# Side-chain substitutions in a minibinder against a toxin-antitoxin translational repressor

The target is the cytotoxic translational repressor of a toxin-antitoxin stability system from the Terrabacteria group.

Target sequence: MTDRDPEPGSYRPFVAARAPGGRPANKPTYRVLVHRQYLDTWNELVDRVGITSAQQFWEHVATTPGKPPGVGSSTLLRGKHHGPKWPGYSRTIHYEISGAGRIDYQYCNDTKEGERGDAHPVVKILTIDLGSH

Starting binder sequence: SEEEEEEELAEAYYELILEYEMKKDYKNVIKYTKKLIKLLEKMGKYKKASDMYELLEEFMELLEEQEAAQ

In silico complex, binder last:
Amino acid sequence: MTDRDPEPGSYRPFVAARAPGGRPANKPTYRVLVHRQYLDTWNELVDRVGITSAQQFWEHVATTPGKPPGVGSSTLLRGKHHGPKWPGYSRTIHYEISGAGRIDYQYCNDTKEGERGDAHPVVKILTIDLGSH
Amino acid sequence: SEEEEEEELAEAYYELILEYEMKKDYKNVIKYTKKLIKLLEKMGKYKKASDMYELLEEFMELLEEQEAAQ
């Protein structure tokens, strides 16, 4: 166990999200987390929206979550419950991953959550709604 | 080209809005939201500008609340 290991439950209820569809083309600069309620849906992402859409979303949130996406669209959600939920986090960003699919996330460039040590960039995926199957 | 420069500037304003809100610096959030709205209208992106007008109203309310709490 290293001094930098996070405490048990440090990101709870969020867990690490795997890159969809295999090894990503670019090294991520953000640690991507998903609310554990949506982990199964995340793991089905390629099957539900296709590998291209899933990998486009991954590339966006893992490298440039604060920019408008290059493909598709995103919206800044209004309402006080969509404001930043943790210190240093963005408001909720609503990403359109498919015609009916939406993923909401917030991000932070320098969180110290889950660790004692250096600030690090994190994306928290809050909800995944892929519509009816 | 002018279109590419406008897109880059709109992206910069979008990022600044998010970054200033992370810091709860609502004066700057409002400043750059107004700049983004004007640019979006110049670019003909009226639906996006309308969305930002709605957020601007919320940002103004947040600034008022912050100042009242001081």
């Amino acid at each position: 166990m290293t001094d930098r290991d996070p405490e048990p439950g440090s990101y709870r209820p969020f867990v690490a999200a795997r890159a969809p569809g295999g090894r990503p083309a670019n090294k991520p600069t953000y640690r991507v987390l998903v609310h554990r309620q949506y982990l199964d849906t995340w793991n089905e992402l390629v099957d539900r929206v296709g590998i291209t859409s899933a990998q486009q979303f991954w590339e966006h949130v893992a490298t440039t979550p604060g920019k408008p996406p290059g493909v598709g669209s995103s919206t800044l959600l209004r309402g006080k419950h969509h404001g930043p939920k943790w210190p240093g986090y963005s408001r909720t960003i609503h990403y359109e991953i498919s015609g009916a699919g939406r993923i909401d996330y917030q991000y932070c460039n320098d969180t110290k959550e889950g660790e004692r040590g250096d600030a690090h960039p994190v994306v928290k995926i809050l909800t995944i709604d892929l519509g009816s199957h | 080209s002018e279109e590419e420069e406008e897109e880059e500037l709109a992206e910069a304003y979008y990022e600044l809005i998010l970054e200033y809100e992370m810091k709860k610096d609502y004066k700057n959030v409002i400043k750059y939201t107004k700049k983004l709205i004007k640019l979006l209208e110049k670019m003909g992106k009226y639906k996006k500008a309308s969305d930002m007008y709605e957020l601007l109203e919320e940002f103004m309310e947040l600034l008022e609340e912050q100042e009242a709490a001081q």

All structures and outcomes described here are computed predictions, and none has been measured in an experiment.

## Helix 3 beside target R78

The substitution E54K ranks higher than the starting design. In binder helix 3, E54 forms a salt bridge with target R78, whereas lysine only packs against that arginine. Binder L18 also shifts from target Y107 to I93, and binder E11 loses its salt bridge to target K67. These contacts do not readily explain why giving up a complementary charge helps. E54K is carried forward as the parent.

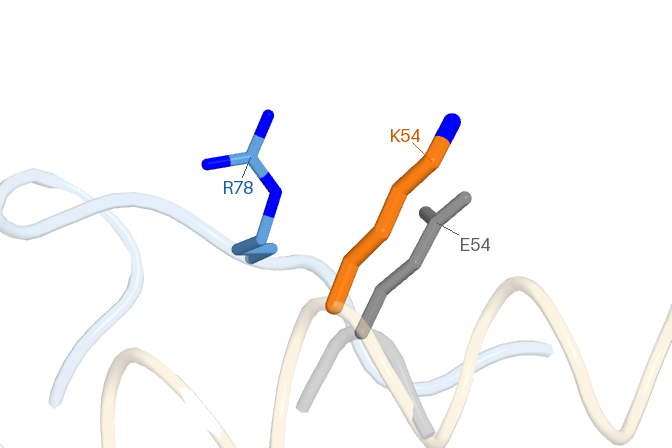
E54K beside target R78, with the old side chain in gray, the new one in orange and the target in blue. These views use one predicted model apiece and draw its polar contacts as dashes; the description keeps to bonds found in a majority of the models.

## Helix 1 and the surface from target K67 to R91

L18W ranks far below the parent. The leucine in binder helix 1 rests against target G66, L76 and I93, but with tryptophan the binder cannot be placed reliably. The indole ring is probably too large for this space.

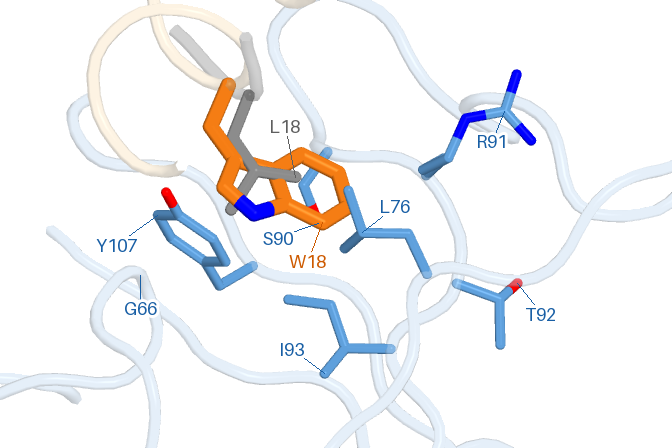
L18W superimposed on the parent's pose, near target G66, L76, I93 and Y107.

E15K is predicted to be harmless but brings no gain, so the parent stays. Binder E15 forms a salt bridge with target K67, while the lysine merely grazes target G66. This ion pair appears dispensable, although new packing by binder L18 and E58 may offset its loss.

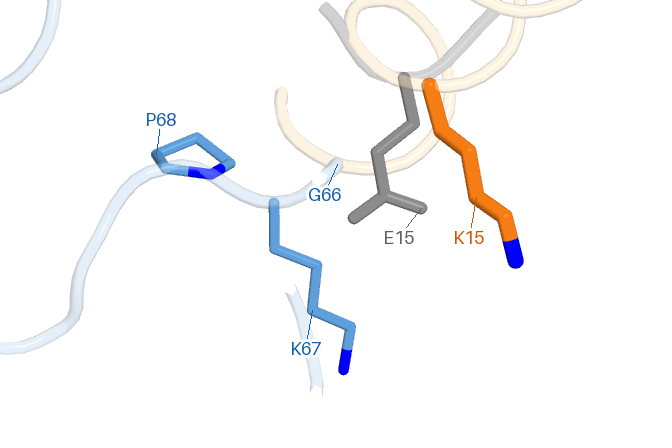
E15K beside target G66, K67 and P68.

The double substitution L18M/E21L underperforms severely in silico. In the parent, binder L18 covers target L76 and I93, and binder E21 lies against target P84 while forming a salt bridge with R91. The variant has no dependable binding mode. Removing the charge partner of R91 is a plausible cause, but its effect cannot be separated from that of the more flexible methionine.

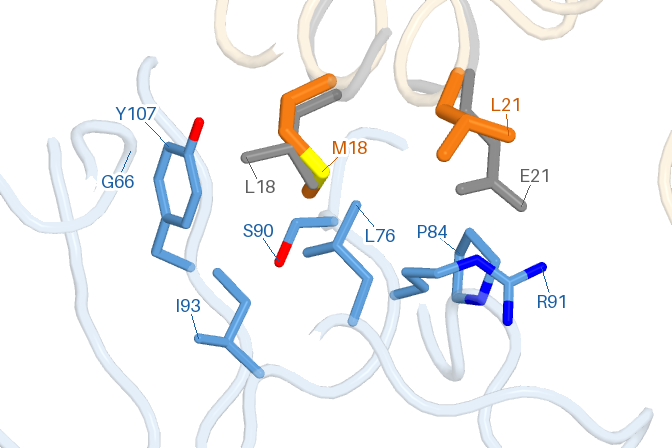
L18M/E21L overlaid on the parent's pose, with target L76, P84, R91 and I93.

With M22L, the modelled interface deteriorates sharply. The methionine in binder helix 1 reaches target G88, Y89, S90 and Y107, whereas leucine retains only S90 and Y107. Neighbouring binder E21 also loses contact with target P84. Both side chains are hydrophobic, so shape is the likely difference: the longer, unbranched methionine can follow the target loop further.

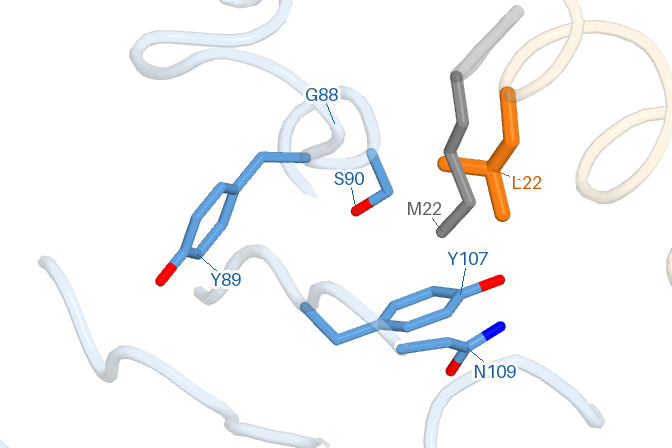
M22L among target G88, Y89, S90 and Y107.

E21P is predicted to be very harmful. The contacts of binder E21 with target P84 and R91 give way to a complex that cannot be modelled with confidence. Proline removes the carboxylate and lacks the backbone amide hydrogen that a helix relies on, so it may disturb both the salt bridge and helix 1 itself.

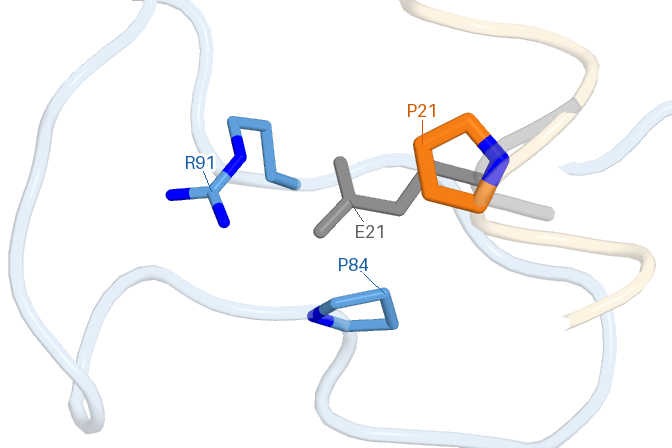
E21P placed on the parent's pose, beside target P84 and R91.

L62A ranks much lower than the parent. L62, in binder helix 3, makes only marginal contact with target R91, and alanine makes no consistent contact. So small a loss does not explain the result, although the leucine might support the binder's own fold.

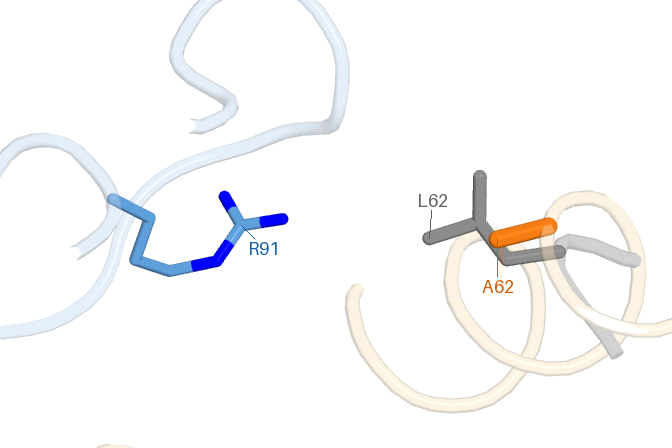
L62A near target R91.

## The target loops around K67 and R78

E11G/Y14F outperforms the parent in silico. In binder helix 1, E11 lies against target P68, and Y14 touches P68 and L76 while hydrogen bonding to S74. Phenylalanine gives up that bond but packs against target P68, S74, L76 and I93, and glycine only skims the loop. Nearby, binder E7 gains a hydrogen bond to the backbone of target V71, binder A10 packs against V71, and binder E8 replaces E15 as the salt-bridge partner of target K67.

Removing a side chain may let the helix settle closer, and a less polar ring may suit the hydrophobic patch, but neither substitution is tested alone. Both join E54K in the new parent.

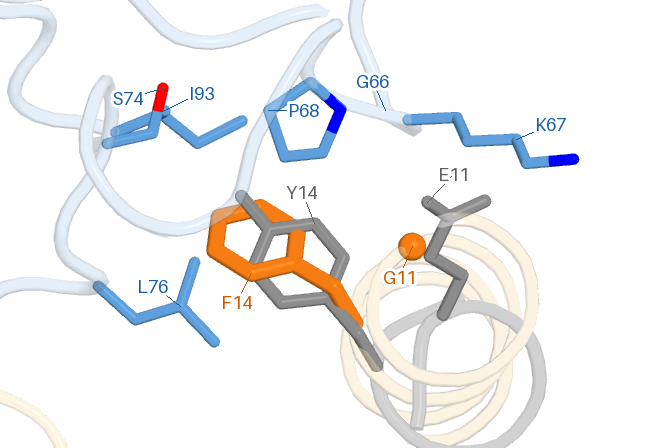
E11G/Y14F with target K67, P68, S74, L76 and I93.

K54F falls far below this parent. The lysine in binder helix 3 lies along target R78 despite their like charges, whereas the phenylalanine variant yields no trustworthy placement. Aromatic rings can stack on arginine, but this site seems to prefer a flexible, polar side chain.

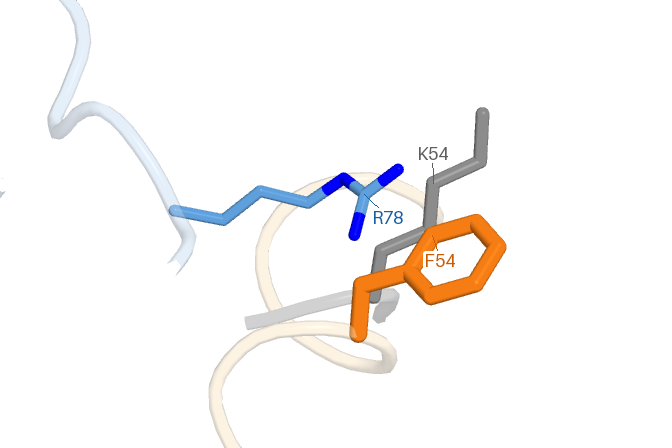
K54F beside target R78.

A12S/E15M leaves the ranking essentially unchanged and is not retained. In binder helix 1, serine turns the faint contact of A12 with target K67 into a hydrogen bond, and methionine covers target G66 and K67 much as E15 does. Binder E19 also gains hydrogen bonds to target Y107 and N109. Such polar contacts may add little because they replace similar bonds to water.

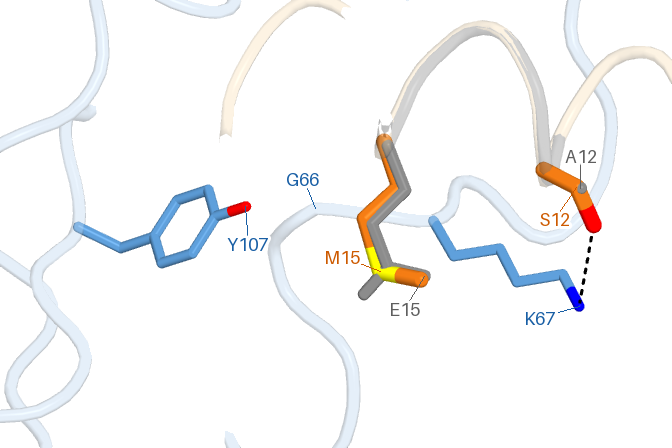
A12S/E15M with target G66, K67 and Y107.

## The target strand from S74 to L76 and its surroundings

The modelled interface deteriorates with E15S/K48V. Serine exchanges the packing of binder E15 for a hydrogen bond to the backbone of target G66. In binder helix 3, K48 touches target G72, hydrogen bonds to T75 and the S74 backbone, and forms a salt bridge with E96, while valine keeps only a trace of the G72 contact. Since position 15 tolerates other replacements, the loss of the lysine is the likelier cause, though it is not isolated.

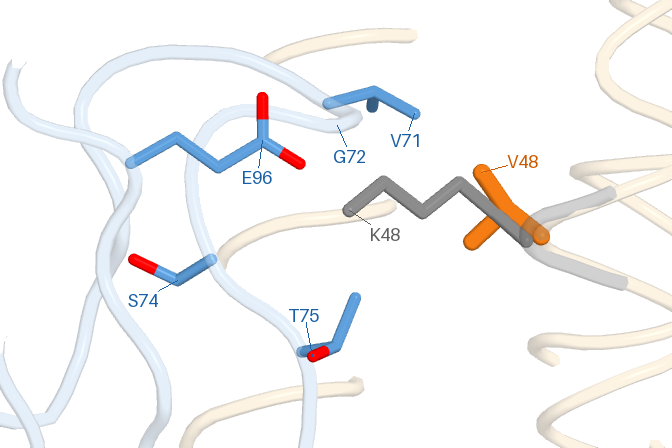
K48V near target G72, S74, T75 and E96.

E19P/L55V is predicted to be strongly harmful. Binder E19 only brushes target Y107 and N109, and proline still brushes Y107. Valine in helix 3 meets the same target residues as L55, namely L76, R78 and R91, yet binder K48 loses its hydrogen bonds to the target strand. Proline may distort helix 1, or the shorter, β-branched valine may fit and support helix 3 less well.

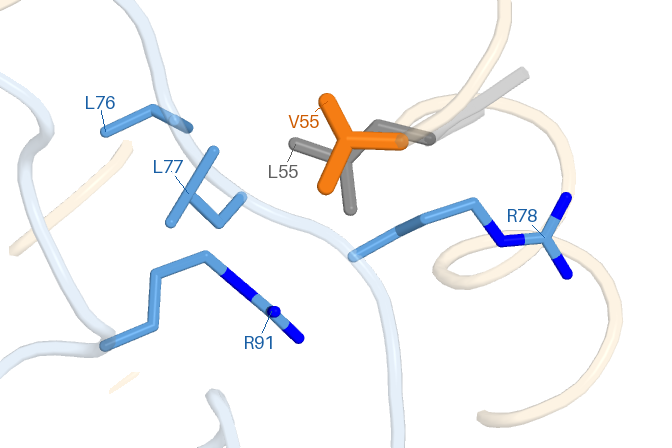
L55V against target L76, L77, R78 and R91.

L55R/E58K underperforms by a wide margin in silico. In the parent, binder L55 packs against target L76, R78 and R91, and binder E58 pairs with R91 while hydrogen bonding to the backbone of target G79. No reliable complex emerges for the variant. Two new positive charges facing the target's arginines probably cause repulsion.

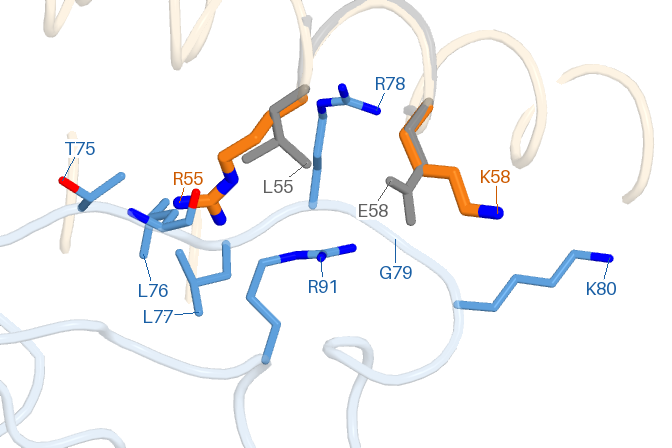
L55R/E58K superimposed on the parent's pose, with target L76, R78, G79 and R91.

L18A ranks about level with the parent, which is kept. Alanine trades the packing of binder L18 against target G66, L76 and I93 for glancing contacts, while binder F14, I17 and M22 gain contacts with target T75, L76 and G88, respectively. These neighbours may compensate. Position 18 thus seems to accept lost volume more readily than added bulk, although tryptophan is assessed in an earlier parent.

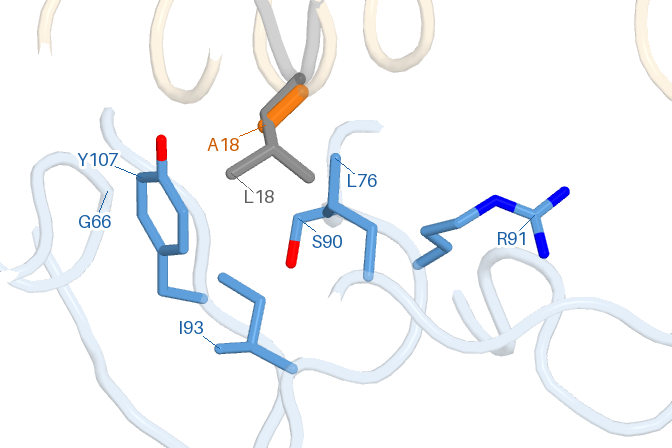
L18A among target G66, L76, S90, I93 and Y107.

K48R/K54E ranks lower than the parent. Arginine preserves the charge of binder K48 but holds none of its contacts with target G72, S74, T75 and E96. Binder E7, E8 and A10 also lose their contacts with the target loop. Glutamate at binder position 54 restores the salt bridge to target R78, but reverses a previously helpful substitution, so either change may contribute.

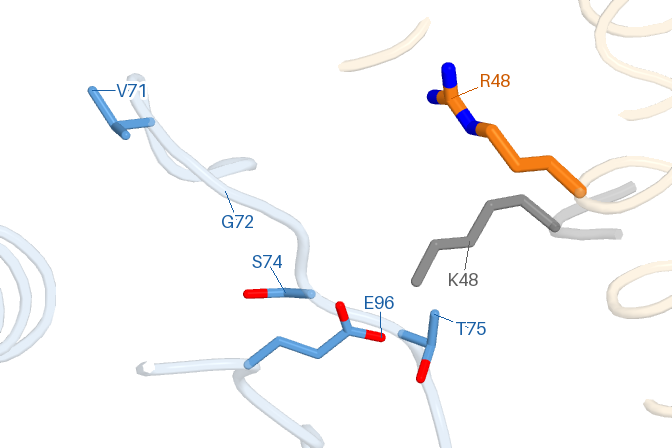
K48R near target G72, S74, T75 and E96.

With D51H/L55E, the modelled interface deteriorates greatly. In binder helix 3, D51 rests on target T75, whereas histidine finds no lasting partner. Glutamate replaces the packing of binder L55 with a hydrogen bond to target H81 and a salt bridge to R91. The binder shifts, and its L18 loses contact with target L76. The new polar bonds may come at the expense of hydrophobic packing, though the histidine could share responsibility.

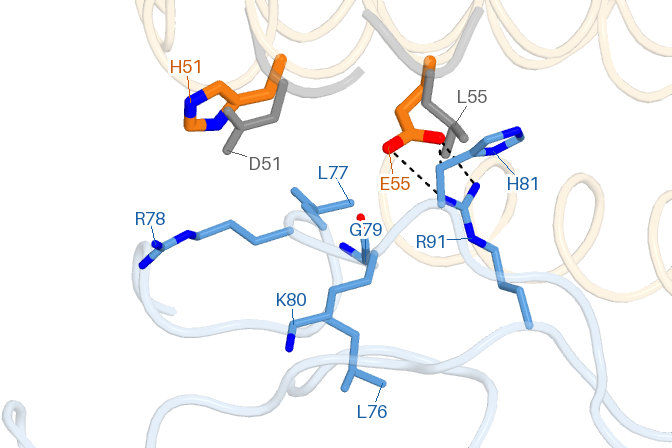
D51H/L55E with target L76, R78, H81 and R91.

## The interface as a whole

The best design carries E11G/Y14F/E54K. It ranks far higher than the starting design, and its interface is predicted with confidence.

Final binder sequence: SEEEEEEELAGAYFELILEYEMKKDYKNVIKYTKKLIKLLEKMGKYKKASDMYKLLEEFMELLEEQEAAQ

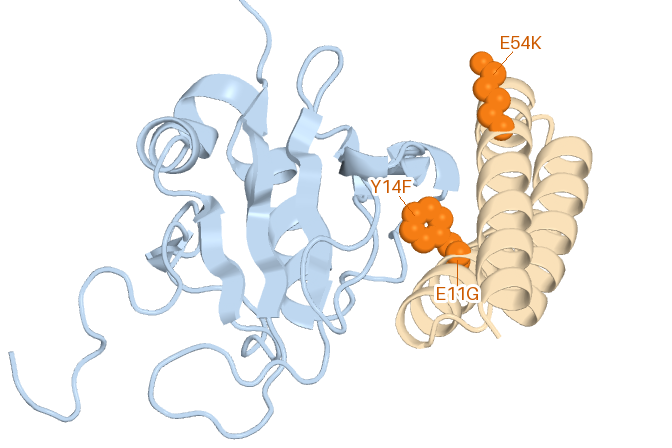
The final complex, with the target in pale blue, the binder in pale orange and the side chains that differ from the start as orange spheres.

The predictions favor a binder that covers target L76 and I93 with nonpolar side chains and surrounds them with well-placed polar contacts. On binder helix 1, this means phenylalanine at 14 together with glycine at 11, a glutamate at 21 facing target R91, and a long, flexible methionine at 22. Position 18 can be leucine or alanine, and position 15 is permissive.

On binder helix 3, the favored arrangement has lysine at 48 reaching target S74, T75 and E96, lysine at 54, leucine at 55 and glutamate at 58. Leucine at 62 also matters despite its slight contact. The evidence for positions 48, 55 and 58 comes only from paired substitutions.

The predictions argue against bulky aromatics at 18 or 54, leucine at 22, proline within helix 1, and a pair of positive charges at 55 and 58. They also give no reason to prefer a variant simply because it adds a salt bridge or a hydrogen bond.